# Side-chain changes in a minibinder against an acid protease

The target is an acid protease, and the sequence used may represent one domain of it. The site consists of loops around its Asp-Thr-Gly motif, together with neighboring strands and a helix.

Target sequence: MLSLKKFLKKKKYIRVPLVFTATNHFEVVAKINGISGRFILDTGASNTCIGMDKIEFFKLISKESEVKAAGAGATNMETLISTKNFIKIGKWSKPKQKIVLFDLNHVNEALTTHNALPVDGIIGADILKKSKAIIDYKNSFVYLKQKGSK

Starting minibinder, 74 residues: QRNADQYFAFLIKGELEEVSRDERRGRVTYRAEFLAIDMDTGERRTVDAVFTPPDDVNKYEYGRQYVRRILAAQ

Computed backbone of the complex, before any changes:
Amino acid sequence: MLSLKKFLKKKKYIRVPLVFTATNHFEVVAKINGISGRFILDTGASNTCIGMDKIEFFKLISKESEVKAAGAGATNMETLISTKNFIKIGKWSKPKQKIVLFDLNHVNEALTTHNALPVDGIIGADILKKSKAIIDYKNSFVYLKQKGSK
Amino acid sequence: QRNADQYFAFLIKGELEEVSRDERRGRVTYRAEFLAIDMDTGERRTVDAVFTPPDDVNKYEYGRQYVRRILAAQ
């Protein structure tokens, strides 16, 4: 009988461990431009983001502004993005990754108030879809498929 | 129009309370208290949510995404 691990290994999936935190989130270690960080794995986030205070830390490449279309907001806040970044999660990697820059201070404050550690960013659906990710919630793993692997 | 990306939510106290069960369908309805953060403004909101996750999804993940969606729809 084939286990999930064995089955997905035959399909050339890369298995990456997750950490389940006190706030009932999964975290994963990833490298951006060679620099390690801790990221929330969030299936409900459309874009992968990094804290705005981490631009120099992760050696982010090229910055652009993207204006959010705020439906009812009192202000139209610009969202900064960085392109041409290299991201690595375990042995899975992707060049030319778009990263949204976001103020994560409020999120990190809430996490620390509830006995969790601050995070450097959030890995979202953009990466999860591109990698055809399969999340094993029971065993705390994510499986990622490398694009173009043969 | 709002989208769920505007909110970040997590479970306060780490537990879901079972409040009903549909034995025929094998579905469980939970109640839990979440803290939601508006990521644009930093405003924090406590949400007492009641939800019934599908069998094939993680109930904690479903609850967080449910809370984000209902806040975005307001």

All structures and binding outcomes here are computed from models of the complex, not measured. Each variant is built on the best design so far and compared with it, and every change is made in the binder.

## 1. Glu61→Ser + Arg68→His

The predicted affinity conferred by Glu61→Ser + Arg68→His trails that of the starting design. Both positions lie in the binder's first helix. Serine removes a like-charge pairing with target Asp42 but gives up a hydrogen bond to target Thr43. Histidine still touches target Gly44 but loses arginine's salt bridge to Asp42. Either loss could contribute.

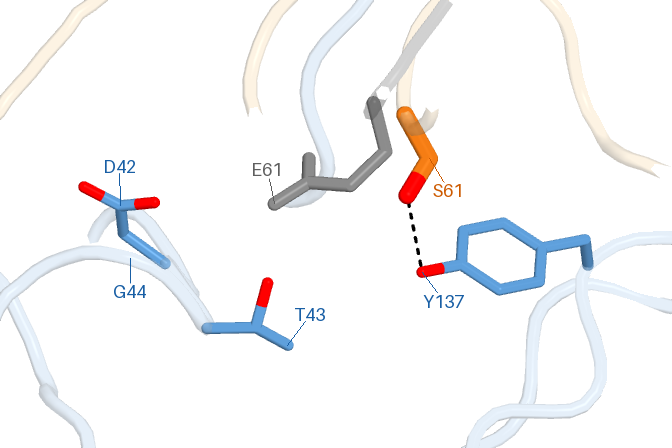
Glu61→Ser near target Asp42, Thr43 and Tyr137, with the old side chain gray, the new one orange and target residues blue. Only one of the repeated predictions is pictured each time, with dashes for its possible hydrogen bonds; some don't hold up in repeat predictions, and the text doesn't count them.

## 2. Phe10→Trp + Met39→Val

With Phe10→Trp + Met39→Val, predicted binding goes down sharply. Beforehand, Phe10 in the binder's first strand rests against target Thr23, His25, Ala110 and His114, while Met39 reaches from a loop to target Phe102 and Val107. The variant cannot be placed reliably, so crowding by tryptophan and insufficient reach by valine are only possibilities.

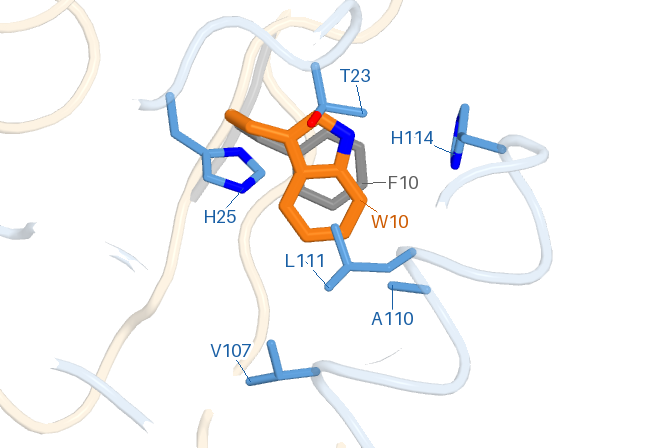
Phe10→Trp among target Thr23, His25, Ala110 and His114.

## 3. Gln6→Tyr

The Gln6→Tyr variant probably binds better, according to the model. Glutamine at this loop position has no lasting contact, whereas tyrosine lies against target Met77 and Phe102. An aromatic ring suits these nonpolar neighbors, and covering them likely explains the gain. Binder Glu61 also adds a hydrogen bond to target Tyr137. The change is carried forward.

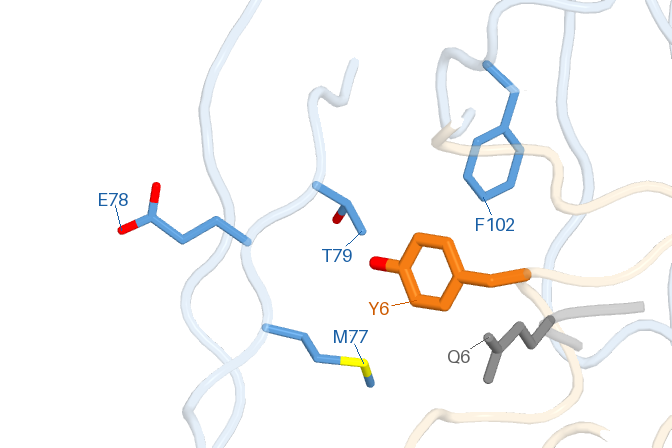
Gln6→Tyr beside target Met77 and Phe102.

## 4. Gln1→Arg + Met39→Leu + Glu61→Gln

For Gln1→Arg + Met39→Leu + Glu61→Gln, predicted binding deteriorates relative to the best design so far. Position 1 makes no stable contact in either form. Leucine keeps target Phe102 but loses Val107, and glutamine only grazes target Thr43 and Tyr137, to which glutamate hydrogen-bonds. These effects cannot be separated here.

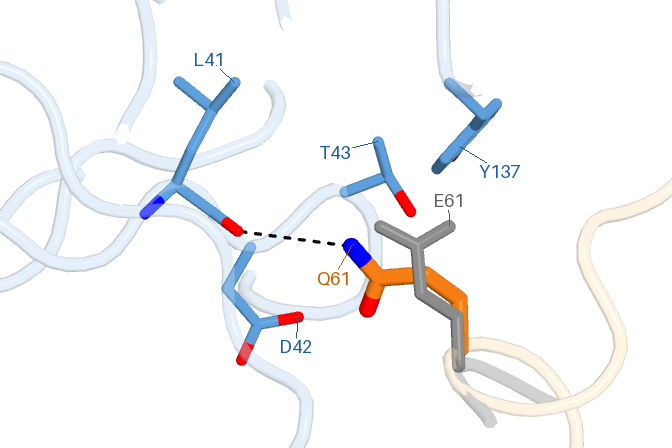
Glu61→Gln near target Asp42, Thr43 and Tyr137.

## 5. Arg68→Gly

Arg68→Gly seems to diminish predicted affinity greatly. Removing the side chain eliminates the salt bridge to target Asp42, and glycine may also loosen the helix. Farther away, binder Asp5 loses its hydrogen bond to the backbone of target Ser46, and binder Tyr6 leaves target Met77 and Phe102. Arginine thus appears to help anchor the wider interface.

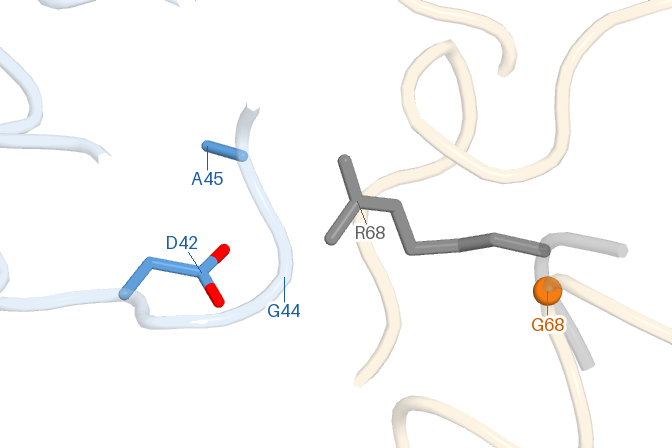
Arg68→Gly near target Asp42, Gly44 and Ala45.

## 6. Tyr6→Glu + Ile12→Pro + Tyr62→Phe

The computed affinity with Tyr6→Glu + Ile12→Pro + Tyr62→Phe falls far below that of the best design so far. Charged glutamate abandons tyrosine's contacts with target Met77 and Phe102. Proline sits more closely against target His114, but nearby binder Phe8 loses target Leu111 and Ile122, and binder Phe10 loses target His25. Position 62 has no stable contact either way. Losing the ring and distorting the backbone are both plausible causes.

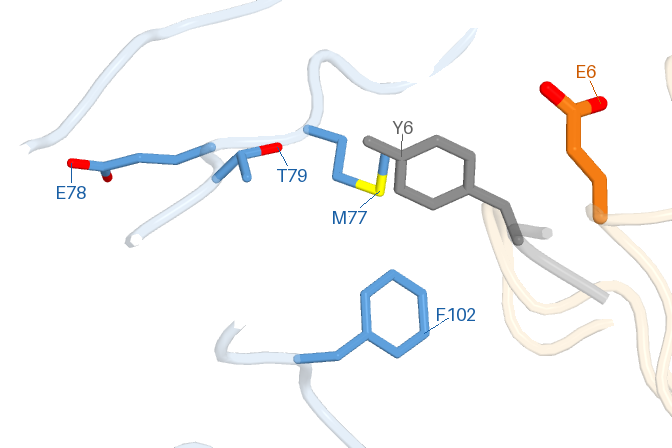
Tyr6→Glu beside target Met77 and Phe102.

## 7. Ile37→Leu

With Ile37→Leu, modelled binding goes down. This residue in the binder's third strand keeps target His106 but exchanges Ala110 for Val107. The contacts do not clearly explain the decline, although isoleucine's branching near the backbone generally suits strands better.

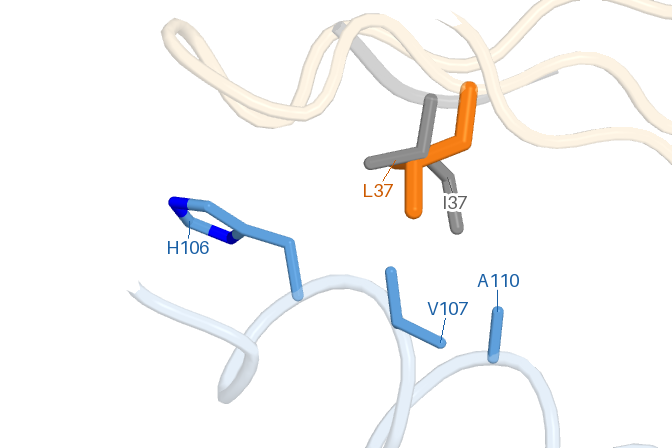
Ile37→Leu against target His106, Val107 and Ala110.

## 8. Leu11→Gly + Met39→Ile + Arg64→Ile

The Leu11→Gly + Met39→Ile + Arg64→Ile variant is predicted to bind far worse, and no dependable arrangement of the complex emerges. Beforehand, Leu11 only brushes the target, Met39 contacts target Phe102 and Val107, and helical Arg64 hydrogen-bonds to the backbone of target Asn24 while resting on His25. Isoleucine's side chain cannot make that bond, and glycine may weaken the first strand, but no single cause is isolated.

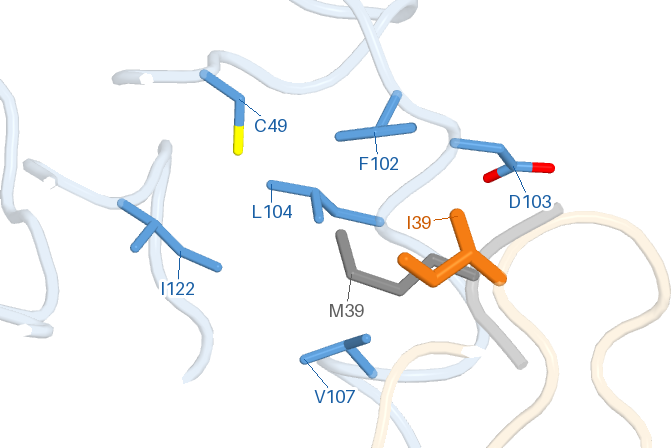
Met39→Ile near target Phe102, Val107 and Ile122, with the variant laid onto the earlier design's pose.

## 9. Arg68→Tyr

For Arg68→Tyr, computed binding deteriorates. Tyrosine hydrogen-bonds to target Asp42 and lies against it and Gly44, while binder Tyr6 loses target Met77. The decline is smaller than with glycine, suggesting that a neutral hydrogen bond only partly replaces the salt bridge.

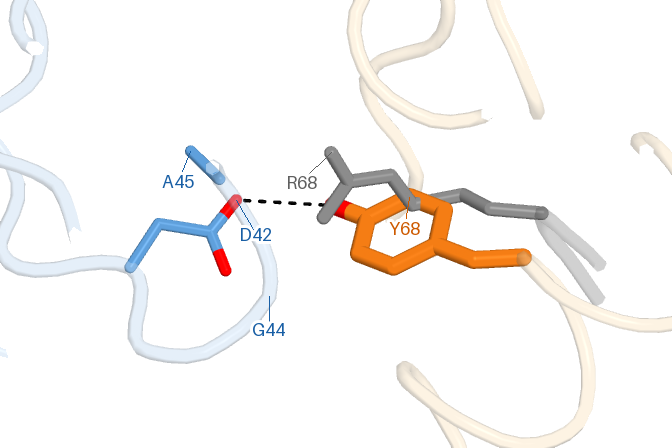
Arg68→Tyr beside target Asp42 and Gly44.

## 10. Met39→Phe + Glu61→Phe

Met39→Phe + Glu61→Phe appears to reduce predicted affinity severely. Phe39 trades target Phe102 for Ile122, and Phe61 touches target Thr43 without glutamate's hydrogen bonds. The binder shifts, and its Asp5 loses the bond to the backbone of target Ser46. One or both rigid rings may be too bulky for the original placement.

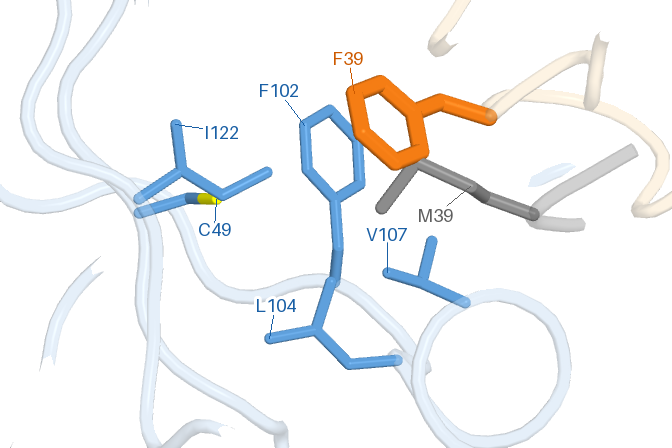
Met39→Phe among target Phe102, Val107 and Ile122.

## 11. Asp40→Leu + Asn58→Asp + Gln65→Asp

The predicted affinity conferred by Asp40→Leu + Asn58→Asp + Gln65→Asp exceeds that of the best design so far. Leucine gives a previously unengaged loop position contacts with target Met77 and Phe102, although binder Tyr6 loses Met77. Position 58 stays against target Tyr137. Asp65 gives up a hydrogen bond to target Thr43 and brings a like charge near target Asp42. The new nonpolar packing may outweigh that cost, but no change is tested alone. All three are carried forward.

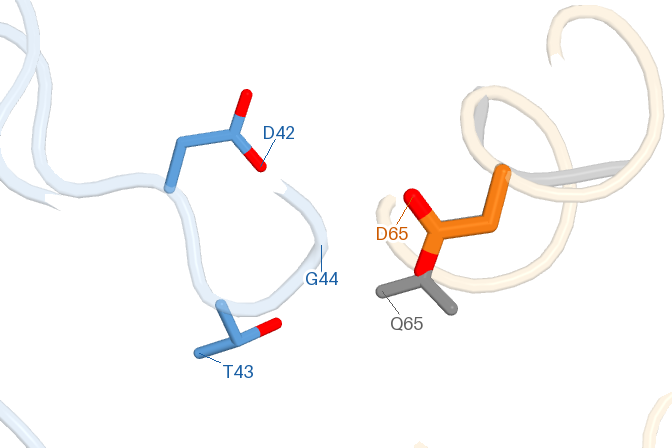
Gln65→Asp near target Asp42, Thr43 and Gly44.

## 12. Gln1→Met + Arg2→Lys + Met39→Gln

With Gln1→Met + Arg2→Lys + Met39→Gln, expected binding drops steeply. The two terminal residues at most skim the target. Gln39 contacts target Val107 instead of Phe102, and binder Ile37 loses Val107. A polar amide on this hydrophobic surface is a likely contributor.

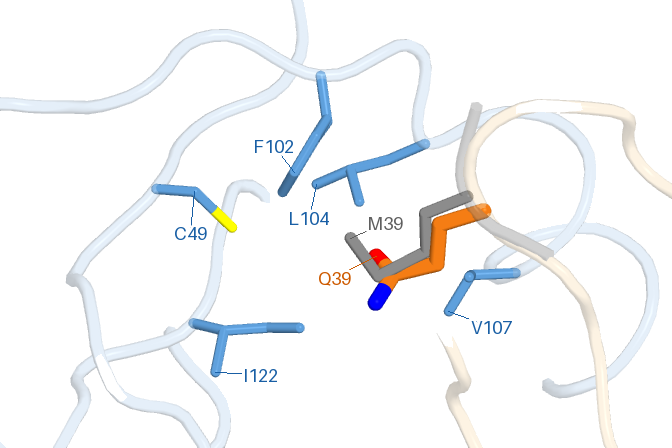
Met39→Gln near target Phe102 and Val107.

## 13. Leu11→Ile + Leu35→Lys + Met39→Phe

The Leu11→Ile + Leu35→Lys + Met39→Phe variant probably binds much worse, the model indicates. Ile11 settles against target Asn24, and position 35 remains peripheral. Phe39 adds target Leu104 and Val107, but binder Leu40 loses target Phe102. The ring may displace its neighbor, though the mostly added contacts do not explain so large a decline.

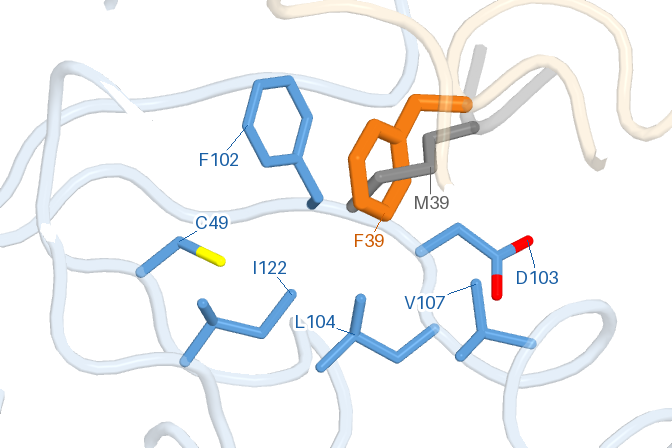
Met39→Phe among target Phe102, Leu104 and Val107.

## 14. Asn3→Arg + Glu61→Gln

For Asn3→Arg + Glu61→Gln, predicted binding improves. Position 3 has no lasting contact before or after. Gln61 replaces hydrogen bonds to target Thr43 and Tyr137 with one to Asp42. Binder Tyr6 regains target Met77, and binder Tyr60 gains target Phe20.

Glu61→Gln also occurs in variant 4, which fares worse but carries Leu39 and lacks Asp65. Removing a negative charge may help more with Asp65 nearby, although Arg3 could also contribute. Both changes are carried forward.

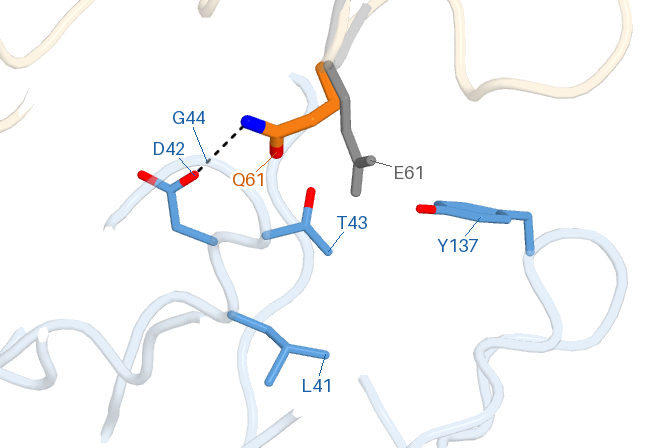
Glu61→Gln near target Asp42, Thr43 and Tyr137.

## 15. Asp5→Phe + Gln61→Lys

Asp5→Phe + Gln61→Lys seems to cut computed affinity sharply. Phenylalanine at this loop position forfeits aspartate's hydrogen bonds to the side chain and backbone of target Ser46. Lysine, despite its complementary charge, does not retain the bond to target Asp42. Either loss could matter.

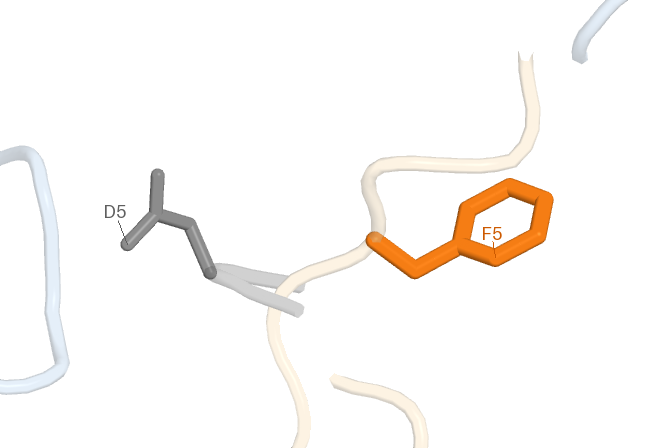
Asp5→Phe, with the old binder laid onto the new pose and no target residue close enough to be drawn.

## 16. Phe10→Leu

The predicted affinity conferred by Phe10→Leu roughly equals that of the best design so far. Leucine keeps target Ala110 and His114, loses Thr23 and His25, and gains Leu111. Nonpolar packing apparently suffices without a ring. The change is not carried forward.

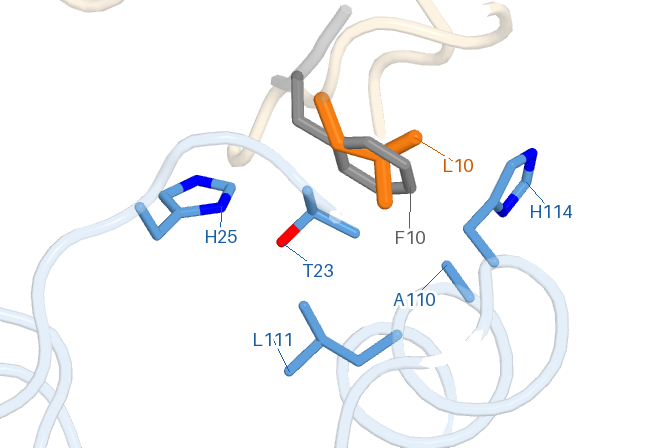
Phe10→Leu among target Thr23, His25, Ala110, Leu111 and His114.

## Final design and what the target favors

Variant 14 is the best overall, with a confidently modelled interface and far better predicted binding than the start. It carries Asn3→Arg + Gln6→Tyr + Asp40→Leu + Asn58→Asp + Glu61→Gln + Gln65→Asp.

Final sequence: QRRADYYFAFLIKGELEEVSRDERRGRVTYRAEFLAIDMLTGERRTVDAVFTPPDDVDKYQYGRDYVRRILAAQ

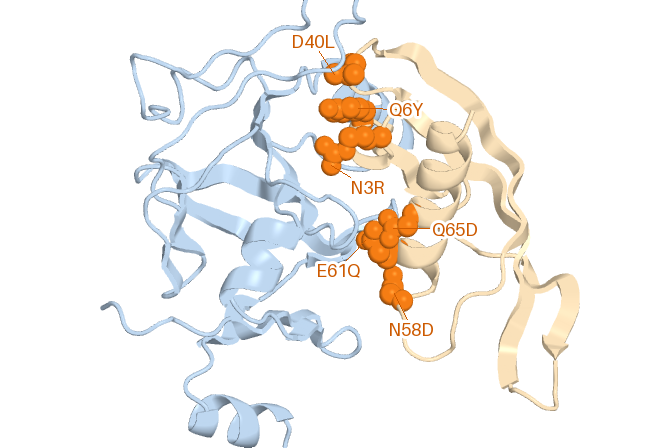
The final complex, with the target pale blue, the binder pale orange and side chains that differ from the start as orange spheres.

The predictions favor nonpolar coverage of target Met77 and Phe102, supplied by binder Tyr6, Met39 and Leu40. Every variant replacing Met39 fares worse, though always alongside other changes, so flexible methionine is the safest choice. Along the target's helix, binder position 37 prefers isoleucine to leucine, position 10 accepts phenylalanine or leucine, and Phe8 packs broadly but is never varied.

Among polar contacts, the best supported is binder Arg68 paired with target Asp42. In the final setting, binder Gln61 also bonds to Asp42, while binder Asp5 holds target Ser46 and binder Arg64 holds the backbone of target Asn24. The predictions argue against removing the positive charge at 68 and, less conclusively, against a charge at 6, bulky rings at 5, 39 or 61, and glycine or proline in or beside the first strand.